# Editing a minibinder against RecX

A lone phenylalanine sits among the many arginines and lysines that line this binding site on the bacterial regulatory protein RecX. An 83-residue helical minibinder was edited against that surface, with each candidate made from the best design so far. All binding outcomes here are predictions drawn from modeled complexes, with nothing measured.

Target sequence: MSKMTQSKKPSNSQADNVNRCLKTAIDLLSRREHSRLELRRKLQLKPYAEGVDLEPLLDQLAEANYQSEERYAESFVRSRILKGQGELKIRSQLLQRGISQRLAETAIREAEVNWWDLAETQRAKRFGEAYPKARDEQARQSRFLLSRGFPSHIVREVTQS

Starting binder: MDYEKIFEELAKLDPDELEFALDNIVNELALNPGLVGEIARAFYEVVKKLDEKERERLIREMAKELADEDPDHLRIWLKIISQ

The predicted pose of the binder on its target:
């Protein structure tokens, strides 16, 4: 083989694939915020992403402020507190979605959530207004709140007198 | 992961437990978006075995969680479960 007759040469089809990835990413971001990791994973599923280096494209979207880890984290926290999720679950989910620990902590702190009020709201919604008096009922309600991601000191305050 | 078995167990949960369990599945989709087809097919196989009341409840709650997390996944899921 004296020449590269089979090798895929740079072409308009390669540039078209990069442009299709970019268009797809912008469309996804227009629907809601995405973390960089989440966006990468969705793009990697597209057949036209085969062989495309997505990192320069993701850098470009972040530099142009189309994608932002900070906005994603803020939006995620707001969405999850509306669902009544506790701080520990929210932090864990942000980390799994590729948000740094420092940014996750910042987003949670800046949301200025009263975690006691949120936990009490969830407790009363699930079990009724009356506070539990029996130890087995206190344990039952504590397990529920812990599973929703509230830290143990909050759970003790809302389930134990 | 055996999603059919998971959905069979989820169908037995009361409303608050169901919402929490479905949130965990939807979070898994956020990390592994390629699973939406597999999850949707497993869901379909389970709901077709349920009585009408339980089927409607499970469909409604799953659709709610998908819409909240990712409308794109909701659309794909609906296409698969409606044949």

## Helix 2 and the end of helix 4

The binder began with helix 2 lying along the site and acidic residues around the end of helix 4 facing the target's basic side chains.

Following Asp23Glu and Glu69Gly, predicted binding was greatly reduced. Glu23 kept the aspartate's salt bridges to the target's Lys83 and Lys89 and its hydrogen bond to Gln85. Gly69, however, gave up salt bridges to the target's Arg80 and Arg97 and a backbone hydrogen bond to Arg32. That loss seemed the likelier cause, though the edits were not separated.

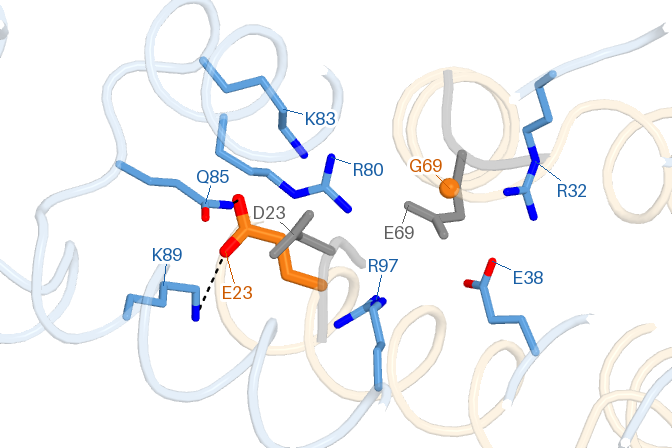
Asp23Glu and Glu69Gly near the target's Arg80, Lys83, Lys89 and Arg97, with old side chains gray, new ones orange and target residues blue. In every panel, a dashed line is a polar contact in that particular model; some don't hold up in repeat predictions, and the text doesn't count them.

When Leu31Val was modeled, the complex was stabilized. Valine kept the backbone hydrogen bond to the target's Arg41 and the packing against Arg97, while losing touch with Gln96. The shorter side chain may have fitted this end of helix 2 more comfortably, although the contacts showed no clear gain. Val31 was carried forward.

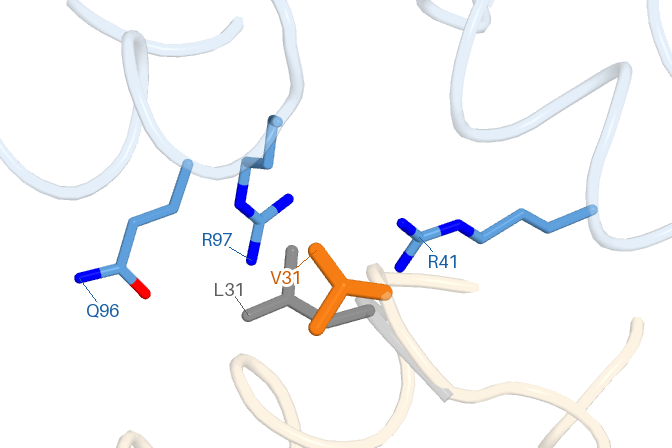
Leu31Val beside the target's Arg41, Gln96 and Arg97.

With Glu17Ile, RecX was predicted to be bound worse than by the best design so far. Glutamate had rested against the target's Arg126 and formed a salt bridge with it. Isoleucine, unable to pair with a charge, lay against the target's Arg143 in a shifted pose, and the binder's Asp70 lost its salt bridge to the target's Arg32.

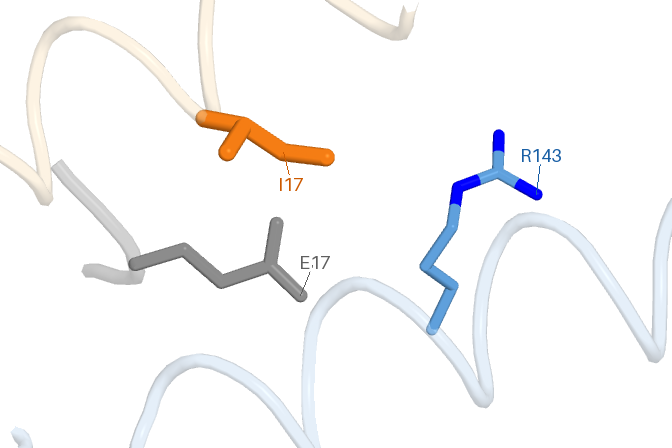
Glu17Ile and the target's Arg143, with the old binder laid onto the new pose.

Following Phe20Ile, Asp23Ala and Glu69Arg, predicted binding fell sharply. The binder could not be placed reliably, so its new contacts were unknown. The edits removed acids that had paired with the target's Arg80, Lys89 and Arg97 and introduced a positive charge, making repulsion a plausible contributor.

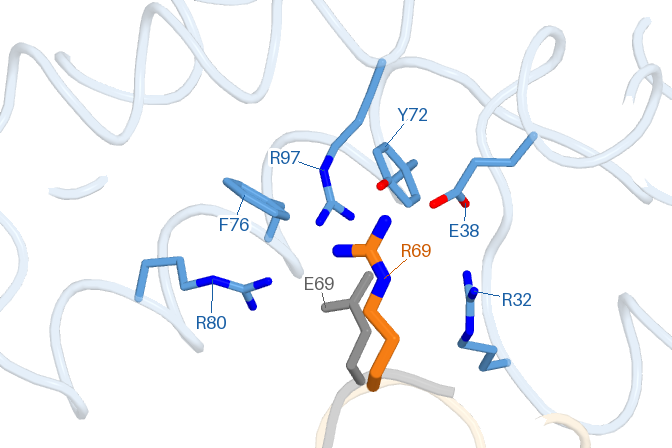
Glu69Arg near the target's Arg32, Arg80 and Arg97, with the variant laid onto the earlier design's pose.

When Phe20Glu was modeled, the complex was destabilized. The ring had lain against the target's Gln85 and Arg148, whereas glutamate formed salt bridges with Lys89 and Arg148 and touched Ser147. Even on this basic surface, new charge pairs apparently could not replace nonpolar packing.

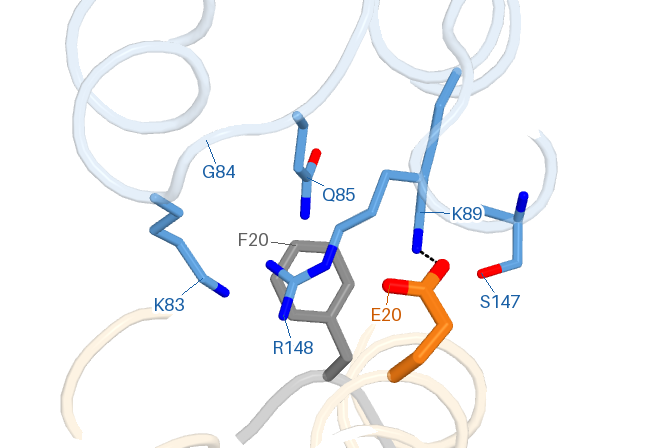
Phe20Glu among the target's Gln85, Lys89, Ser147 and Arg148.

With Ala30Leu, Glu65Gln and Glu69Gln, the target was expected to be bound far less well. The glutamines made hydrogen bonds where there had been salt bridges, Gln65 to the target's Lys83 and Gln69 to Arg80 and Arg97. Leu30 only grazed the target's Arg97, against which alanine had packed. Since glutamine preserves glutamate's shape, lost charge probably mattered, though the leucine may have shared the blame.

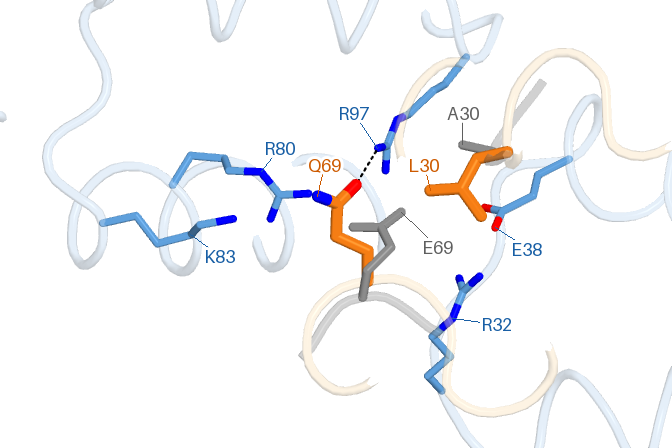
Glu69Gln and Ala30Leu near the target's Arg32, Glu38, Arg80 and Arg97.

## Along the face of helix 2

Following Phe20Met and Leu29Ile, predicted binding was enhanced. Methionine kept the packing against the target's Arg148 and exchanged Gln85 for Lys89, perhaps because a flexible nonpolar chain can settle along the hydrocarbon stems of basic residues. Position 29 made no lasting contact before or after, but an indirect effect remained possible. Both edits were kept.

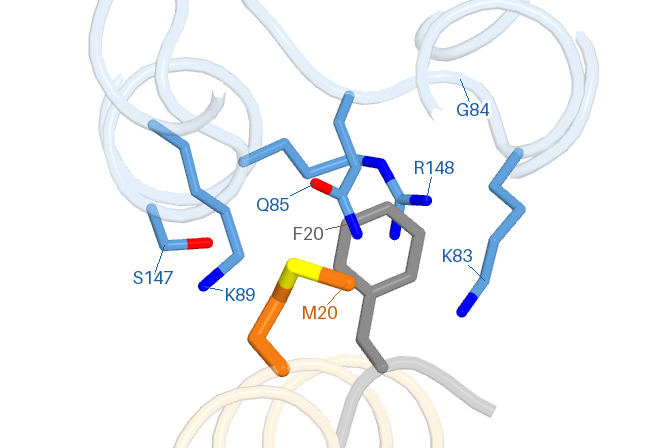
Phe20Met among the target's Gln85, Lys89 and Arg148.

When Glu17Ile was modeled in this newer design, the complex was destabilized. This time neither side chain held a steady contact, but the binder's neighboring Asp16 lost its salt bridge to the target's Arg126 and its packing on Arg126 and Phe144. In both backgrounds, isoleucine seemed to disturb how this end of the helix met RecX.

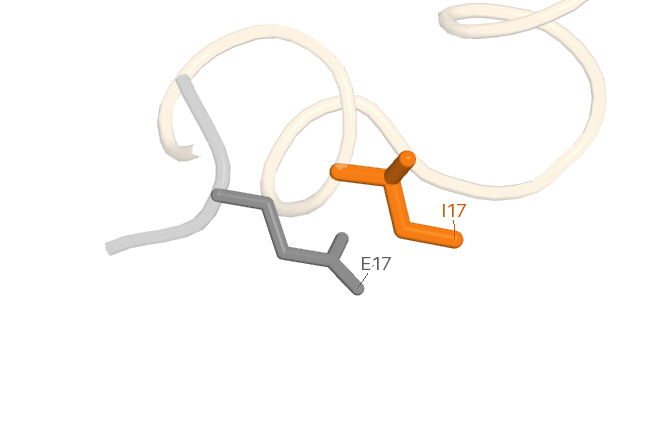
Glu17Ile, with no target residue close enough to be drawn.

With Asn27Ala and Asp72Glu, predicted binding was weaker than for the best design so far. Asparagine had packed against the target's Gln93 and hydrogen-bonded to Gln96 and Arg97, all of which alanine merely brushed. Glu72 kept its charge but lost the salt bridge to the target's Arg31. Either loss could have contributed.

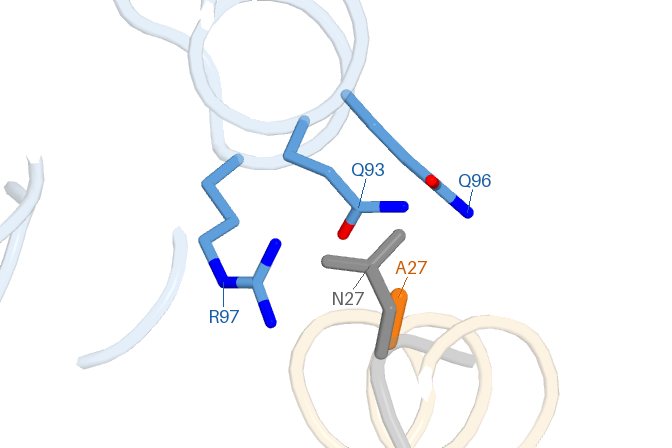
Asn27Ala facing the target's Gln93, Gln96 and Arg97.

Following Asn27Asp alone, modeled binding was reduced. Aspartate gained salt bridges to the target's Arg80, Lys89 and Arg97 but gave up the hydrogen bonds to Gln96 and Arg97. Unlike asparagine, it cannot donate a side-chain hydrogen bond, which may matter beside the target's glutamines.

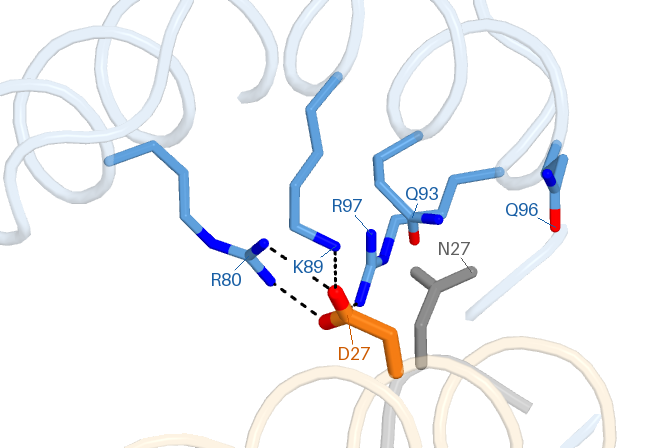
Asn27Asp among the target's Arg80, Lys89, Gln93, Gln96 and Arg97.

When Asn24Tyr, Ala30Leu and Val31Leu were modeled, the complex was severely destabilized, and no trustworthy arrangement emerged. Asn24 had hydrogen-bonded to the target's Lys89, while Ala30 and Val31 had sat near Arg97 and Gln96. Every replacement was bulkier, suggesting crowding, and the return to Leu31 undid an earlier gain.

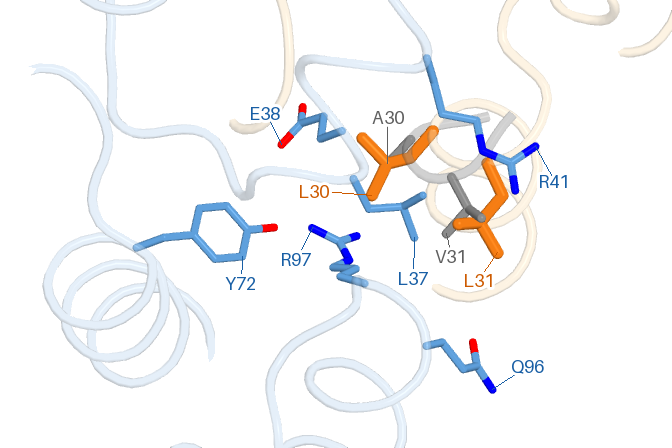
Val31Leu and Ala30Leu near the target's Leu37, Glu38, Arg41 and Arg97.

## The binder's acidic positions

With Asp16Ser, Glu65Met and Asp70His, RecX was predicted to be held less well. Ser16 offered only a hydrogen bond to the target's Arg126, in place of a salt bridge and packing that extended to Phe144. Met65 lost the pairing with the target's Lys83, and His70 scarcely reached Arg32 and Lys42, aspartate's former partners. The cost could not be assigned to any one edit.

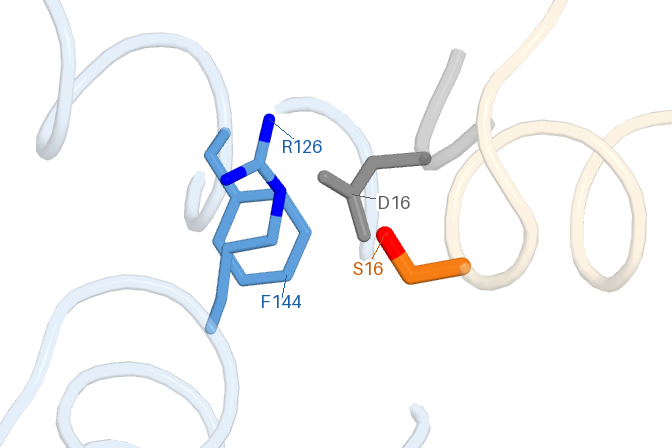
Asp16Ser beside the target's Arg126 and Phe144.

Following Asp23Asn and Glu69Ile, computed binding dropped steeply. Asp23 had engaged the target's Lys83, Gln85, Lys89 and Gln93, whereas asparagine made only a hydrogen bond to Lys89. Ile69 forfeited the salt bridges to the target's Arg80 and Arg97, probably leaving this basic cluster short of counter-charge.

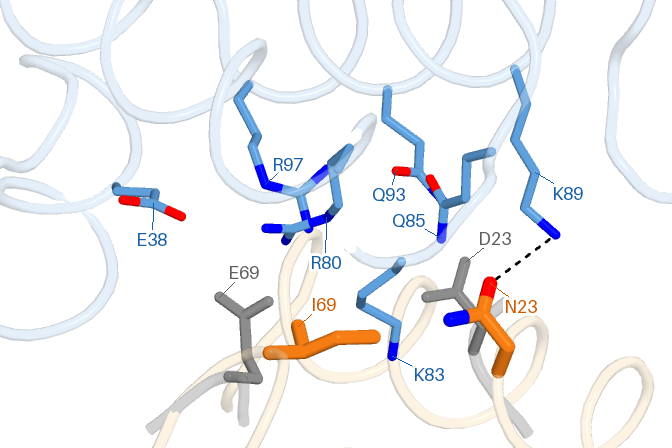
Asp23Asn and Glu69Ile around the target's Arg80, Lys83, Lys89 and Arg97.

When Glu19Arg, Asp23Asn and Asp72Asn were modeled, the complex was strongly destabilized. Arg19 and Asn72 lost their salt bridges to the target's Arg148 and Arg31, respectively. Asn23 still hydrogen-bonded to the target's Gln85 and Gln93 but no longer paired with the lysines. Keeping Glu69 was evidently not enough to offset these changes.

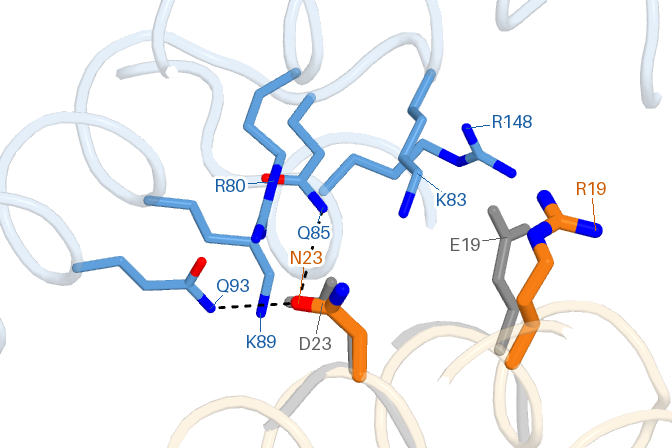
Asp23Asn and Glu19Arg near the target's Lys83, Gln85, Lys89, Gln93 and Arg148.

With Asp23Pro and Asn24Asp, the target was predicted to be bound much worse than by the best design so far. Asp24 turned a hydrogen bond with the target's Lys89 into a salt bridge, but Pro23 retained only a glancing contact with Gln85. Proline also lacks the backbone hydrogen a helix needs. Distortion might explain why the binder's Glu19 lost its salt bridge to the target's Arg148.

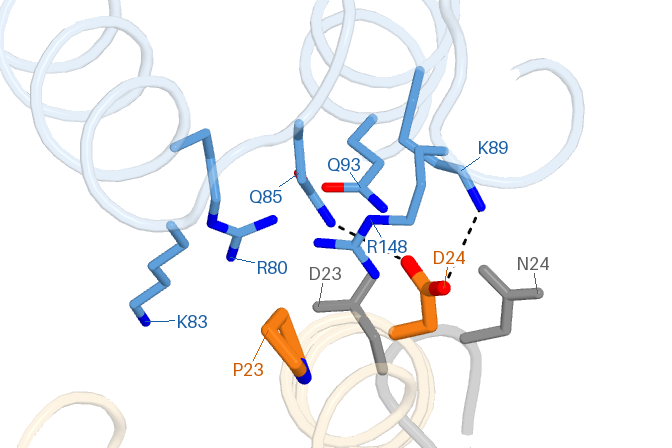
Asp23Pro and Asn24Asp near the target's Lys83, Gln85, Lys89 and Gln93.

## Position 16 and the Phe144 edge

Following Asp16Leu and Asn32Asp, predicted binding was reduced. Leucine packed against the target's Lys125, Arg126 and Phe144 but could not keep the salt bridge to Arg126, which paired with the binder's Glu17 instead. Position 32 lost a faint contact with the target's Arg41. Extra nonpolar contact did not appear to compensate for these changes.

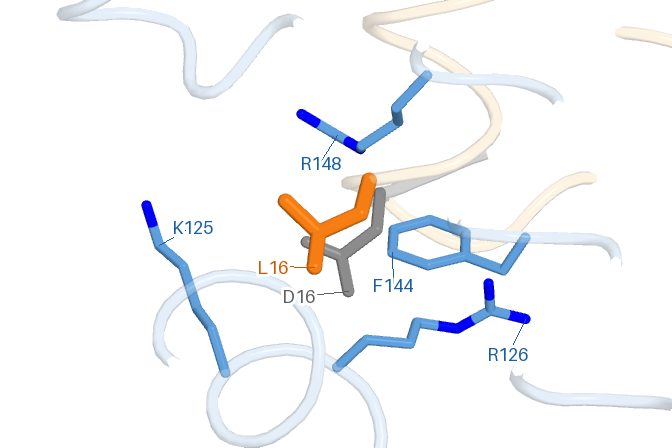
Asp16Leu by the target's Lys125, Arg126 and Phe144, with the old binder laid onto the new pose.

When Asp16Glu, Asn27Thr and Pro71Lys were modeled, the complex was stabilized. Glu16 preserved both the salt bridge to the target's Arg126 and the packing on Arg126 and Phe144. Thr27 hydrogen-bonded to the target's Gln93 and Arg97 and packed against these and Gln96, as suits a side chain with both a hydroxyl and a methyl. Position 71 had no steady contact in either form. The edits were kept together, with no way to divide the credit.

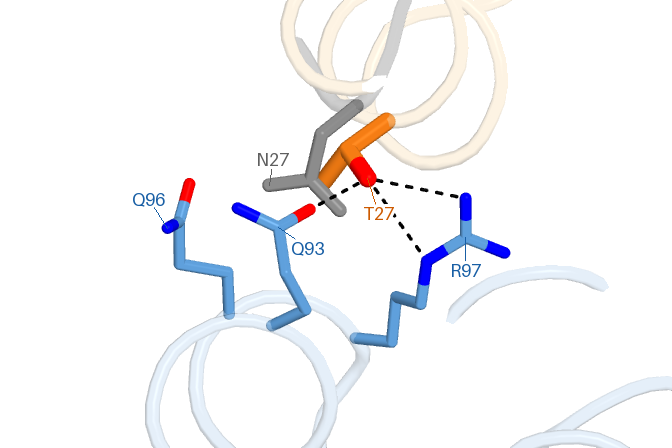
Asn27Thr against the target's Gln93, Gln96 and Arg97.

## What RecX wants from a binder

The best design overall carried Asp16Glu, Phe20Met, Asn27Thr, Leu29Ile, Leu31Val and Pro71Lys. It was predicted to bind far better than the starting binder, with a confidently modeled interface.

Final binder: MDYEKIFEELAKLDPEELEMALDNIVTEIAVNPGLVGEIARAFYEVVKKLDEKERERLIREMAKELADEDKDHLRIWLKIISQ

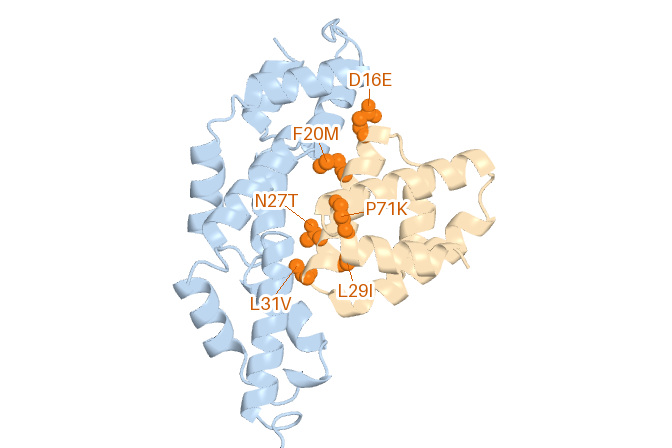
The whole final complex, with the target pale blue, the binder pale orange and side chains that differ from the start as orange spheres.

Above all, the predictions favored the binder's Asp23 and Glu69, facing the target's Arg80, Lys89 and Arg97. Every candidate that altered either fared far worse, although always alongside other edits. Acids at binder positions 16, 19, 65, 70 and 72 supplied further salt bridges, and glutamate was preferred to isoleucine at 17.

Between these charges, the models favored close fit: flexible, nonpolar methionine at binder position 20, a small neutral hydrogen-bonding residue at 27, and compact valine at 31. They argued against adding acids at 20 or 27 merely to gain salt bridges and, less directly, against bulk at 24 and 30, proline within helix 2, and arginine in place of the binder's paired acids.